# Shaping a nanobody against a Denitrovibrio PAS domain

Target, from a Denitrovibrio PAS domain-containing protein: MDDVCGAMVQMDLDGRIISWNQSAENILGFKEEEVLGINGVQNIFVNNVGDEDMLDVAKTGEVYYSFESYVRNSNGEMQPVALVTSPISDEEGTVTGVTILISNILLI

Starting nanobody: EVQLLESGGGLVQAGDSLRLSCAASGRTESINFMGWFRQAPGKEREFVAAILWSDGGTYYADSVKGRFTISRDNAKNTVYLQMNSLKPEDTAIYYCAAFNVTITPTTGGGTFSAYWGQGTQVTVSS

Predicted starting complex, target first:
Amino acid sequence: MDDVCGAMVQMDLDGRIISWNQSAENILGFKEEEVLGINGVQNIFVNNVGDEDMLDVAKTGEVYYSFESYVRNSNGEMQPVALVTSPISDEEGTVTGVTILISNILLI
Amino acid sequence: EVQLLESGGGLVQAGDSLRLSCAASGRTESINFMGWFRQAPGKEREFVAAILWSDGGTYYADSVKGRFTISRDNAKNTVYLQMNSLKPEDTAIYYCAAFNVTITPTTGGGTFSAYWGQGTQVTVSS
């Protein structure tokens, strides 16, 4: 039970949001019910120029780190964050989705 | 809990060098990477450099590539930022950060925690 540890979002390989924890609500302002099933890549995780598609990196099985990414929050603002993108694999090692861990780098 | 202690800031002239240090103490065994962010007056905090503990891989913001070098001393749990060819635009409070990342690949569960130092001022006069 670990719901105070930074934001955690899960998506399938089509980019549909399948999980959105309380810290993601706190940091980004969307409630889970507002975002489940929405395409996260198109609406929330809009990559900056030069970033690779996070789903393409996840499909290779590699963990991806970004320290200067931006995500769209519930106010429509591009919010600077640190991201860790990790593939979700089944027992056979096949990638089935992606976890995105988000740290808010803006200290208030 | 991790505590970070920065040092090495100061006032220098354009073209000079400075070396920042950040020593980590406390529960440091779970740190995955350490790095530096900076905040200039009236601006948001921005990434400068980071080093991954597992393989020593380094990451740099484009604005500092070729001028800044991050390095580590694992025996002391310390990272260094060597800042060469300093410019007035580098003037900022520099914050050390340490990050703990845990990931469970089969469930996708994980944590991403950040620890911050209090910052050290770097001022570069023209």

The site spans the target's β-sheet and adjoining loops. The binder's CDR3 lies across target V84, S86 and L101 and reaches target Q10 and S89. Binder F33, F47, A50 and Y59 surround target F67, while binder F37 and W116 meet target I105.

All structures and outcomes here are predictions, and none comes from measurement. Numbering is sequential along each chain, with no antibody scheme. Each variant changes binder residues in the working design, the best so far, and is compared with it.

## CDR3 and the target's sheet

Problem: Binder T102 grazes target L101, and F112 rests on target A82, L83, V84, L101, I102 and S103. What do T102W and F112E do?

Solution: Predicted binding is far weaker, and no reliable pose emerges. Burying a charge on this largely nonpolar patch is probably costly, though the bulky tryptophan may contribute.

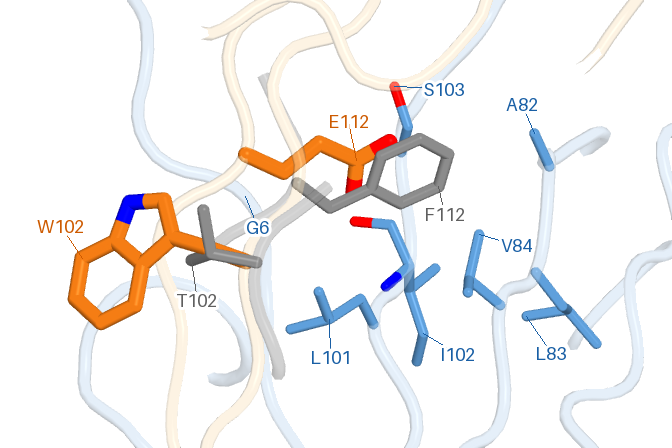
F112E and T102W near target V84, L101 and S103, with old side chains gray, new ones orange and target residues blue. These views use one predicted model apiece and draw its polar contacts as dashes; a bond that most other predictions lack is treated as absent in the text.

Problem: Binder T106 brushes target I88 and S89, and A114 brushes target S103. How do T106S and A114G fare?

Solution: The variant ranks worse. The pose shifts, and CDR3 loses backbone hydrogen bonds to target Q10 and S89. Trimming both side chains may loosen the loop.

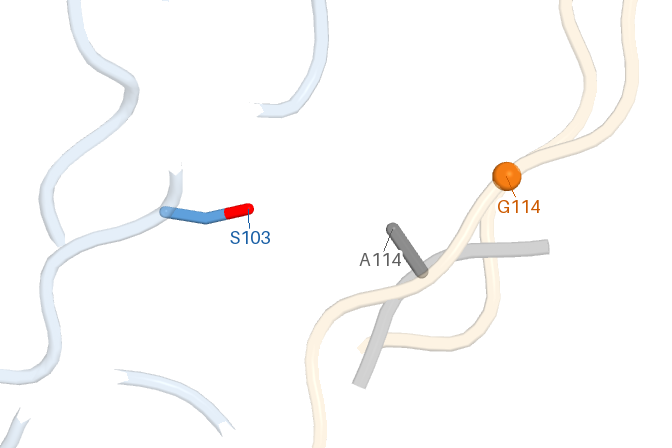
A114G beside target S103.

Problem: Binder P105 shares a backbone hydrogen bond with target S89, while G110 skims target M8 and L101. What follows from P105K and G110V?

Solution: Predicted affinity decreases sharply. With no dependable pose, contacts cannot explain why, but valine may crowd a turn that suits glycine.

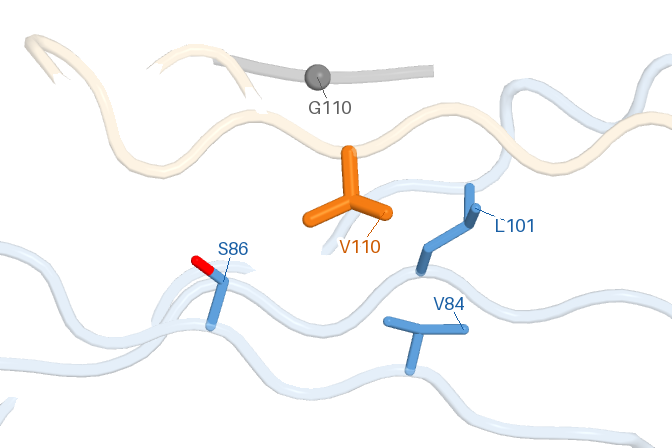
G110V near target V84, S86 and L101.

Problem: Binder V101 sits against target V84, and G110 lightly meets target M8 and L101. What happens with V101T and G110L?

Solution: The variant ranks far worse and cannot be placed with confidence. Either a polar hydroxyl at a nonpolar contact or extra bulk at 110 could be responsible.

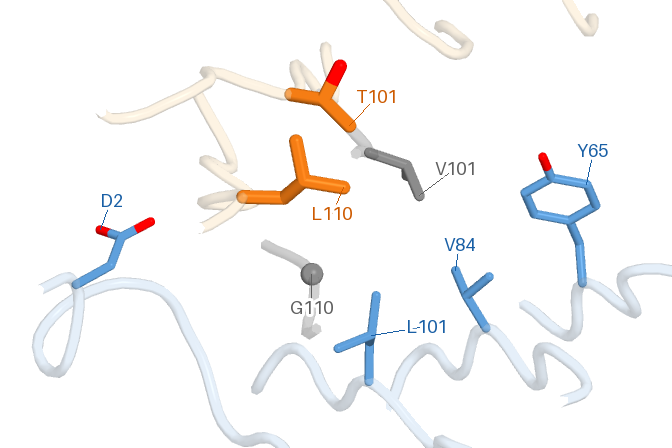
G110L and V101T laid onto the working design's pose, near target Y65, V84 and L101.

Problem: Binder F112 covers the patch around target V84 and L101, and A114 just reaches target S103. How do F112M and A114S compare?

Solution: Predicted binding is stronger, and both changes enter the working design. Binder M112 keeps most of the packing and forms a backbone hydrogen bond with target G6, while S114 forms another with target V4. Binder F33 also gains target V84. Flexible methionine and small serine may together let the two backbones approach.

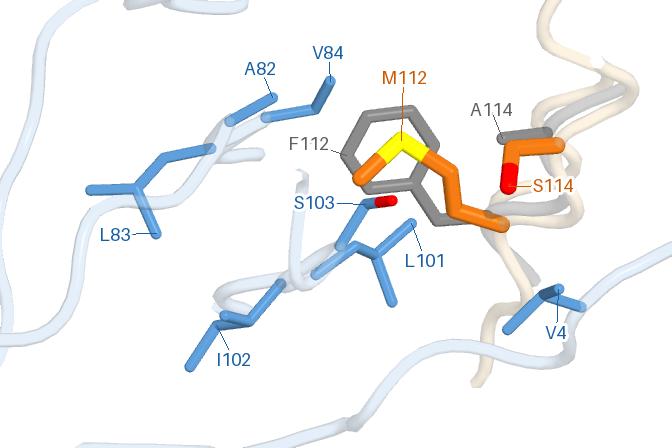
F112M and A114S with target V4, V84, L101 and S103.

## CDR3 and its neighbouring loops

Problem: Binder A50 touches target F67, and G110 grazes target M8 and L101. What is the effect of A50Y and G110T?

Solution: Predicted affinity decreases greatly. Binder T110 hydrogen-bonds to target S86 and Y50 still meets target F67, but the pose moves and binder F33 and V101 lose target V84. Either larger side chain could displace the binder.

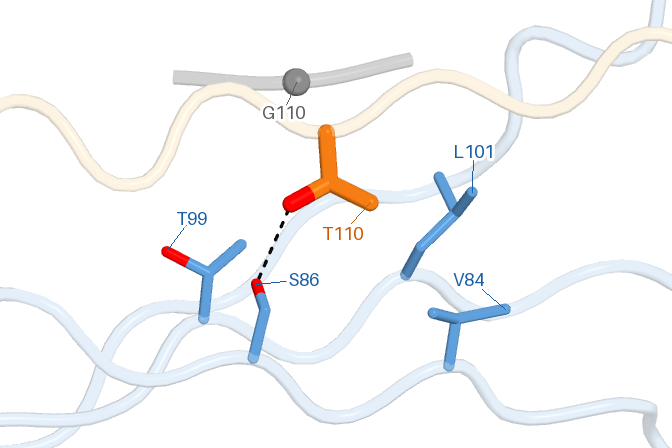
G110T among target V84, S86, T99 and L101.

Problem: Binder I103 lies on target S86 and L101, and the S114 backbone bonds to target V4. Where do I103L and S114F rank?

Solution: The pair ranks far worse. Binder L103 adds target V63 and V84, and F114 presses on target A82, S103 and I105. However, the backbone bonds to target V4 and G6 disappear, a loss that seems to outweigh the new packing.

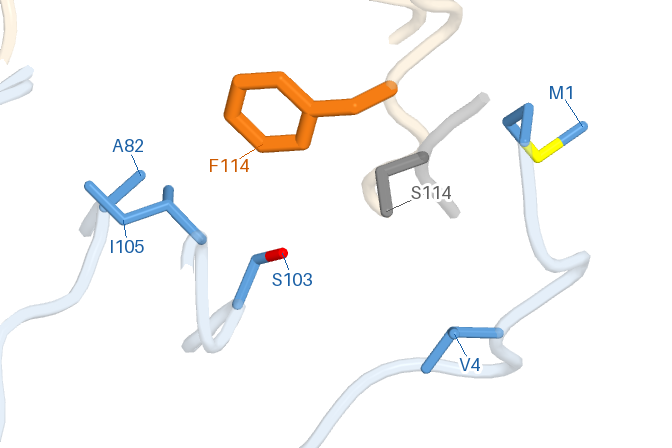
S114F with target V4, A82, S103 and I105.

Problem: Binder G110 skims target M8 and L101, while S114 pairs with the backbone of target V4. What do G110W and S114L bring?

Solution: Predicted binding is much weaker, with no trustworthy pose. Both changes add bulk where space is probably limited.

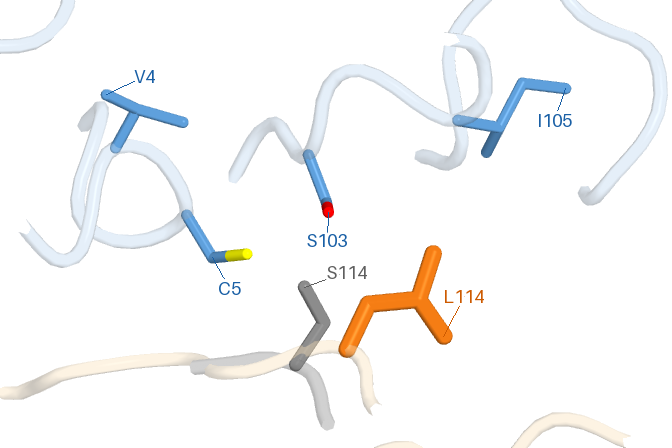
S114L near target V4, C5, S103 and I105.

Problem: Binder T104 has no lasting target contact, and S113 brushes target V4 and C5. What about T104D and S113N?

Solution: Predicted affinity increases, and both changes are kept. Binder D104 remains free of steady contacts, and N113 adds only a light touch on target G6. The contacts do not explain the gain.

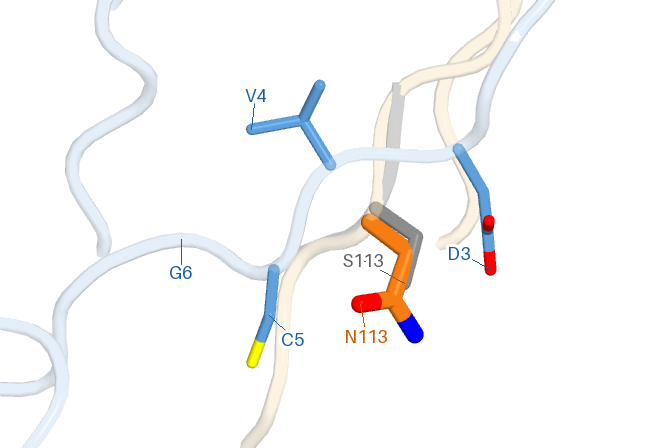
S113N beside target D3, V4, C5 and G6.

Problem: Binder L52 leans on target Y65, and S114 has its backbone bond to target V4. How do L52I and S114D perform?

Solution: The variant ranks worse. Binder I52 keeps target Y65, but D114 loses the bond and only grazes target S103. Aspartate may be poorly suited to the target's acidic N-terminal segment.

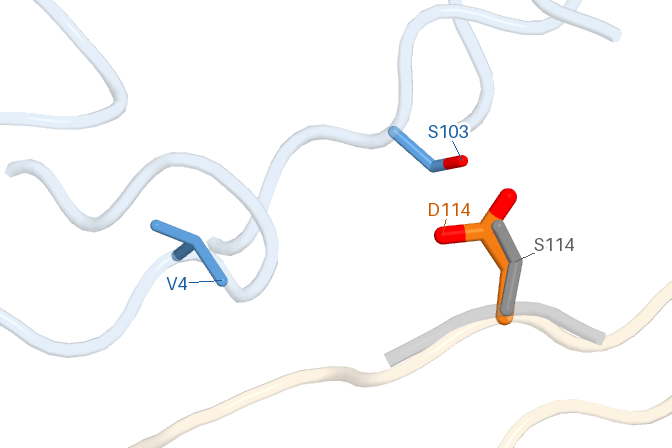
S114D with target V4 and S103.

Problem: Binder F33 contacts target Y65, F67 and V84, while G110 just reaches target M8 and L101. What results from F33M and G110M?

Solution: Predicted binding is far weaker. Binder M110 spreads over the sheet, but the pose shifts, M33 lacks the contact with target V84, and binder I103 loses target S86 and L101. Methionine at 110 seems to compete for surface the loop already uses.

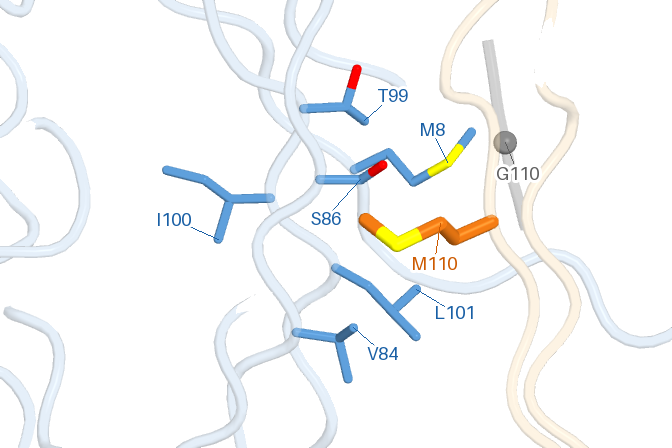
G110M against target V84, S86, T99, I100 and L101.

## CDR3 from position 101 to 108

Problem: In the working design, V101 lightly touches target V84 and L101, and T106 skims target I88 and S89. What do V101E and T106I do?

Solution: Predicted affinity decreases. Binder E101 hydrogen-bonds to target Y65 and rests on target V84, while I106 stays peripheral. The bond may not repay the cost of stripping water from a carboxylate.

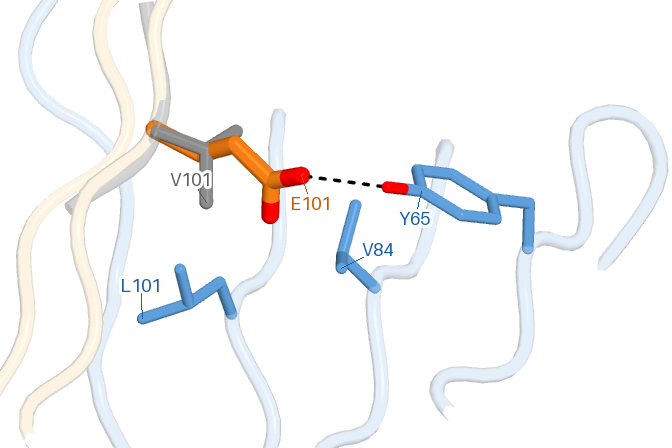
V101E near target Y65, V84 and L101.

Problem: The backbones of binder T107 and G108 bond to target Q10, and G108 also bonds to target T99. How do T107L and G108N fare?

Solution: Predicted binding is about unchanged, so the working design stays. Binder L107 keeps its bond and adds packing on target I88, whereas N108 loses its bonds. Gain and loss may cancel.

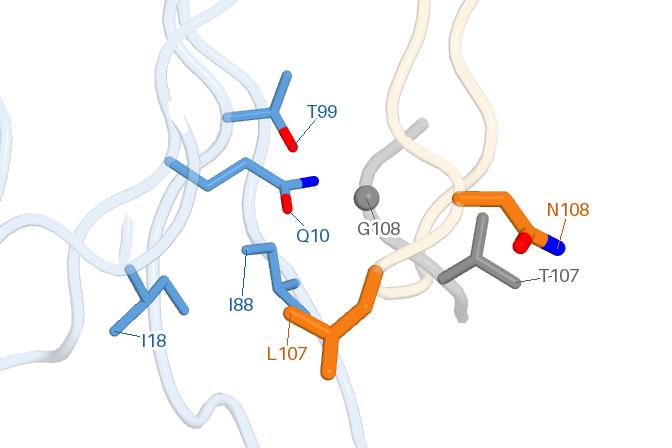
T107L and G108N with target Q10, I88 and T99.

Problem: Binder N32 makes no persistent target contact, and P105 pairs with the backbone of target S89. What follows from N32S and P105R?

Solution: The variant ranks better, and both changes carry forward. Binder R105 keeps that pairing, lies along target P87 and hydrogen-bonds to the backbone of target G61. Binder S32 has no steady contact, so arginine's reach is the likelier cause, although no variant isolates it.

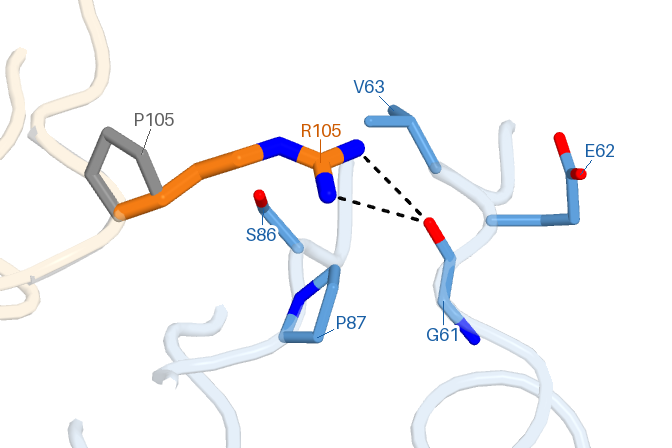
P105R near target G61, E62 and P87.

## Around target Y65 and F67

Problem: Binder A50 meets target F67, and G108 bonds to target Q10 and T99. What happens with A50L and G108L?

Solution: Predicted affinity decreases steeply. Binder L108 retains target Q10 and adds target I88, but the pose shifts and binder F47 loses target F67 and E68. The A50Y variant also shifts, suggesting crowding at 50.

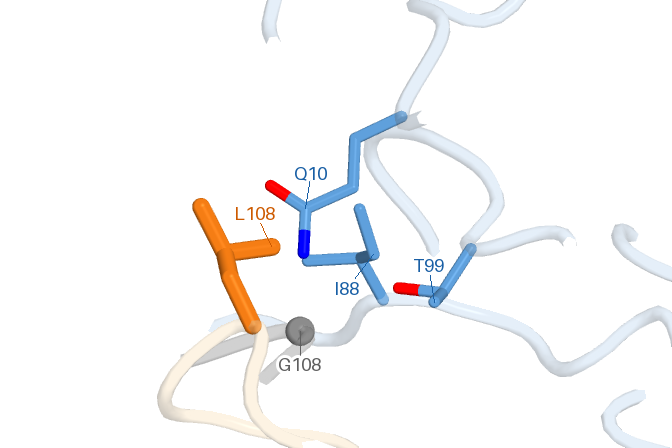
G108L among target Q10, I88 and T99.

Problem: Binder L52 rests on target Y65, and F99 grazes target S103. How do L52F and F99I compare?

Solution: Predicted binding is weaker. Binder F52 adds target F67, but I99 has no stable contact, F33 loses target V84 and T107 loses its bond to target Q10. Either change may disturb how the loops support one another.

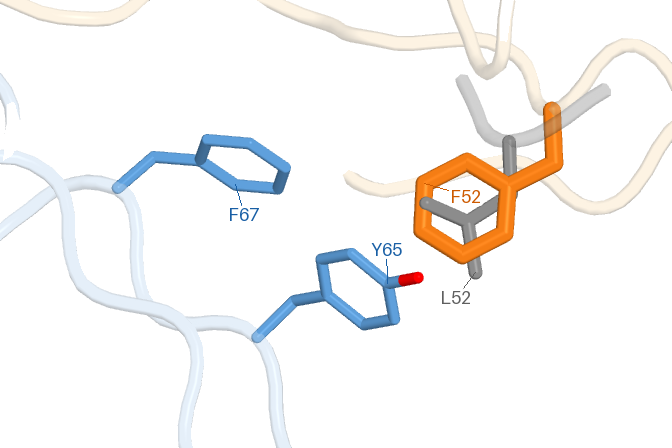
L52F beside target Y65 and F67.

Problem: Binder F33 and Y59 both contact target Y65 and F67, and F33 also reaches target V84. Where do F33V and Y59V rank?

Solution: The variant ranks about the same and is not kept. Binder V33 retains both target rings, V59 loses contact, and binder F37 and F99 pick up target F67, perhaps compensating.

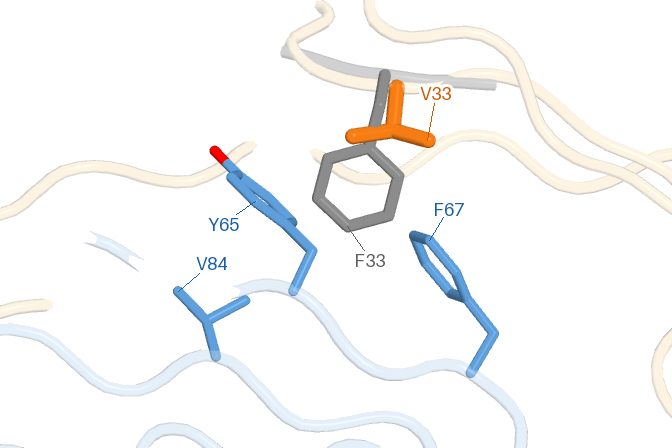
F33V with target Y65, F67 and V84.

## The whole interface

The best design carries N32S, T104D, P105R, F112M, S113N and A114S. It ranks far better than the start, and its interface is predicted with confidence.

Final nanobody: EVQLLESGGGLVQAGDSLRLSCAASGRTESISFMGWFRQAPGKEREFVAAILWSDGGTYYADSVKGRFTISRDNAKNTVYLQMNSLKPEDTAIYYCAAFNVTIDRTTGGGTMNSYWGQGTQVTVSS

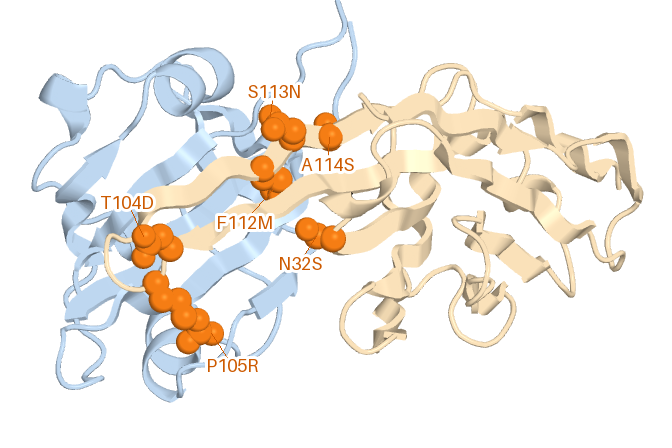
The final complex, with the target pale blue, the binder pale orange and side chains that differ from the start as orange spheres.

The predictions favor nonpolar binder side chains on the target's sheet: V101, I103 and M112. Backbone hydrogen bonds frame this patch, joining binder M112 and S114 to target G6 and V4, and binder R105, T107 and G108 to target S89, Q10 and T99. A long hydrogen-bond donor appears useful at binder 105. Target Y65 and F67 suit a hydrophobic cradle of binder F33, F47, A50, L52 and Y59, with some latitude at 33 and 59.

Because the changes come in pairs, single-position lessons remain inferences. The predictions favor keeping the binder small at G110, A50 and S114, and avoiding acidic residues at 101, 112 and 114. They also argue against added bulk that gains contacts by shifting the pose or breaking the backbone pairing with the target's N-terminal segment.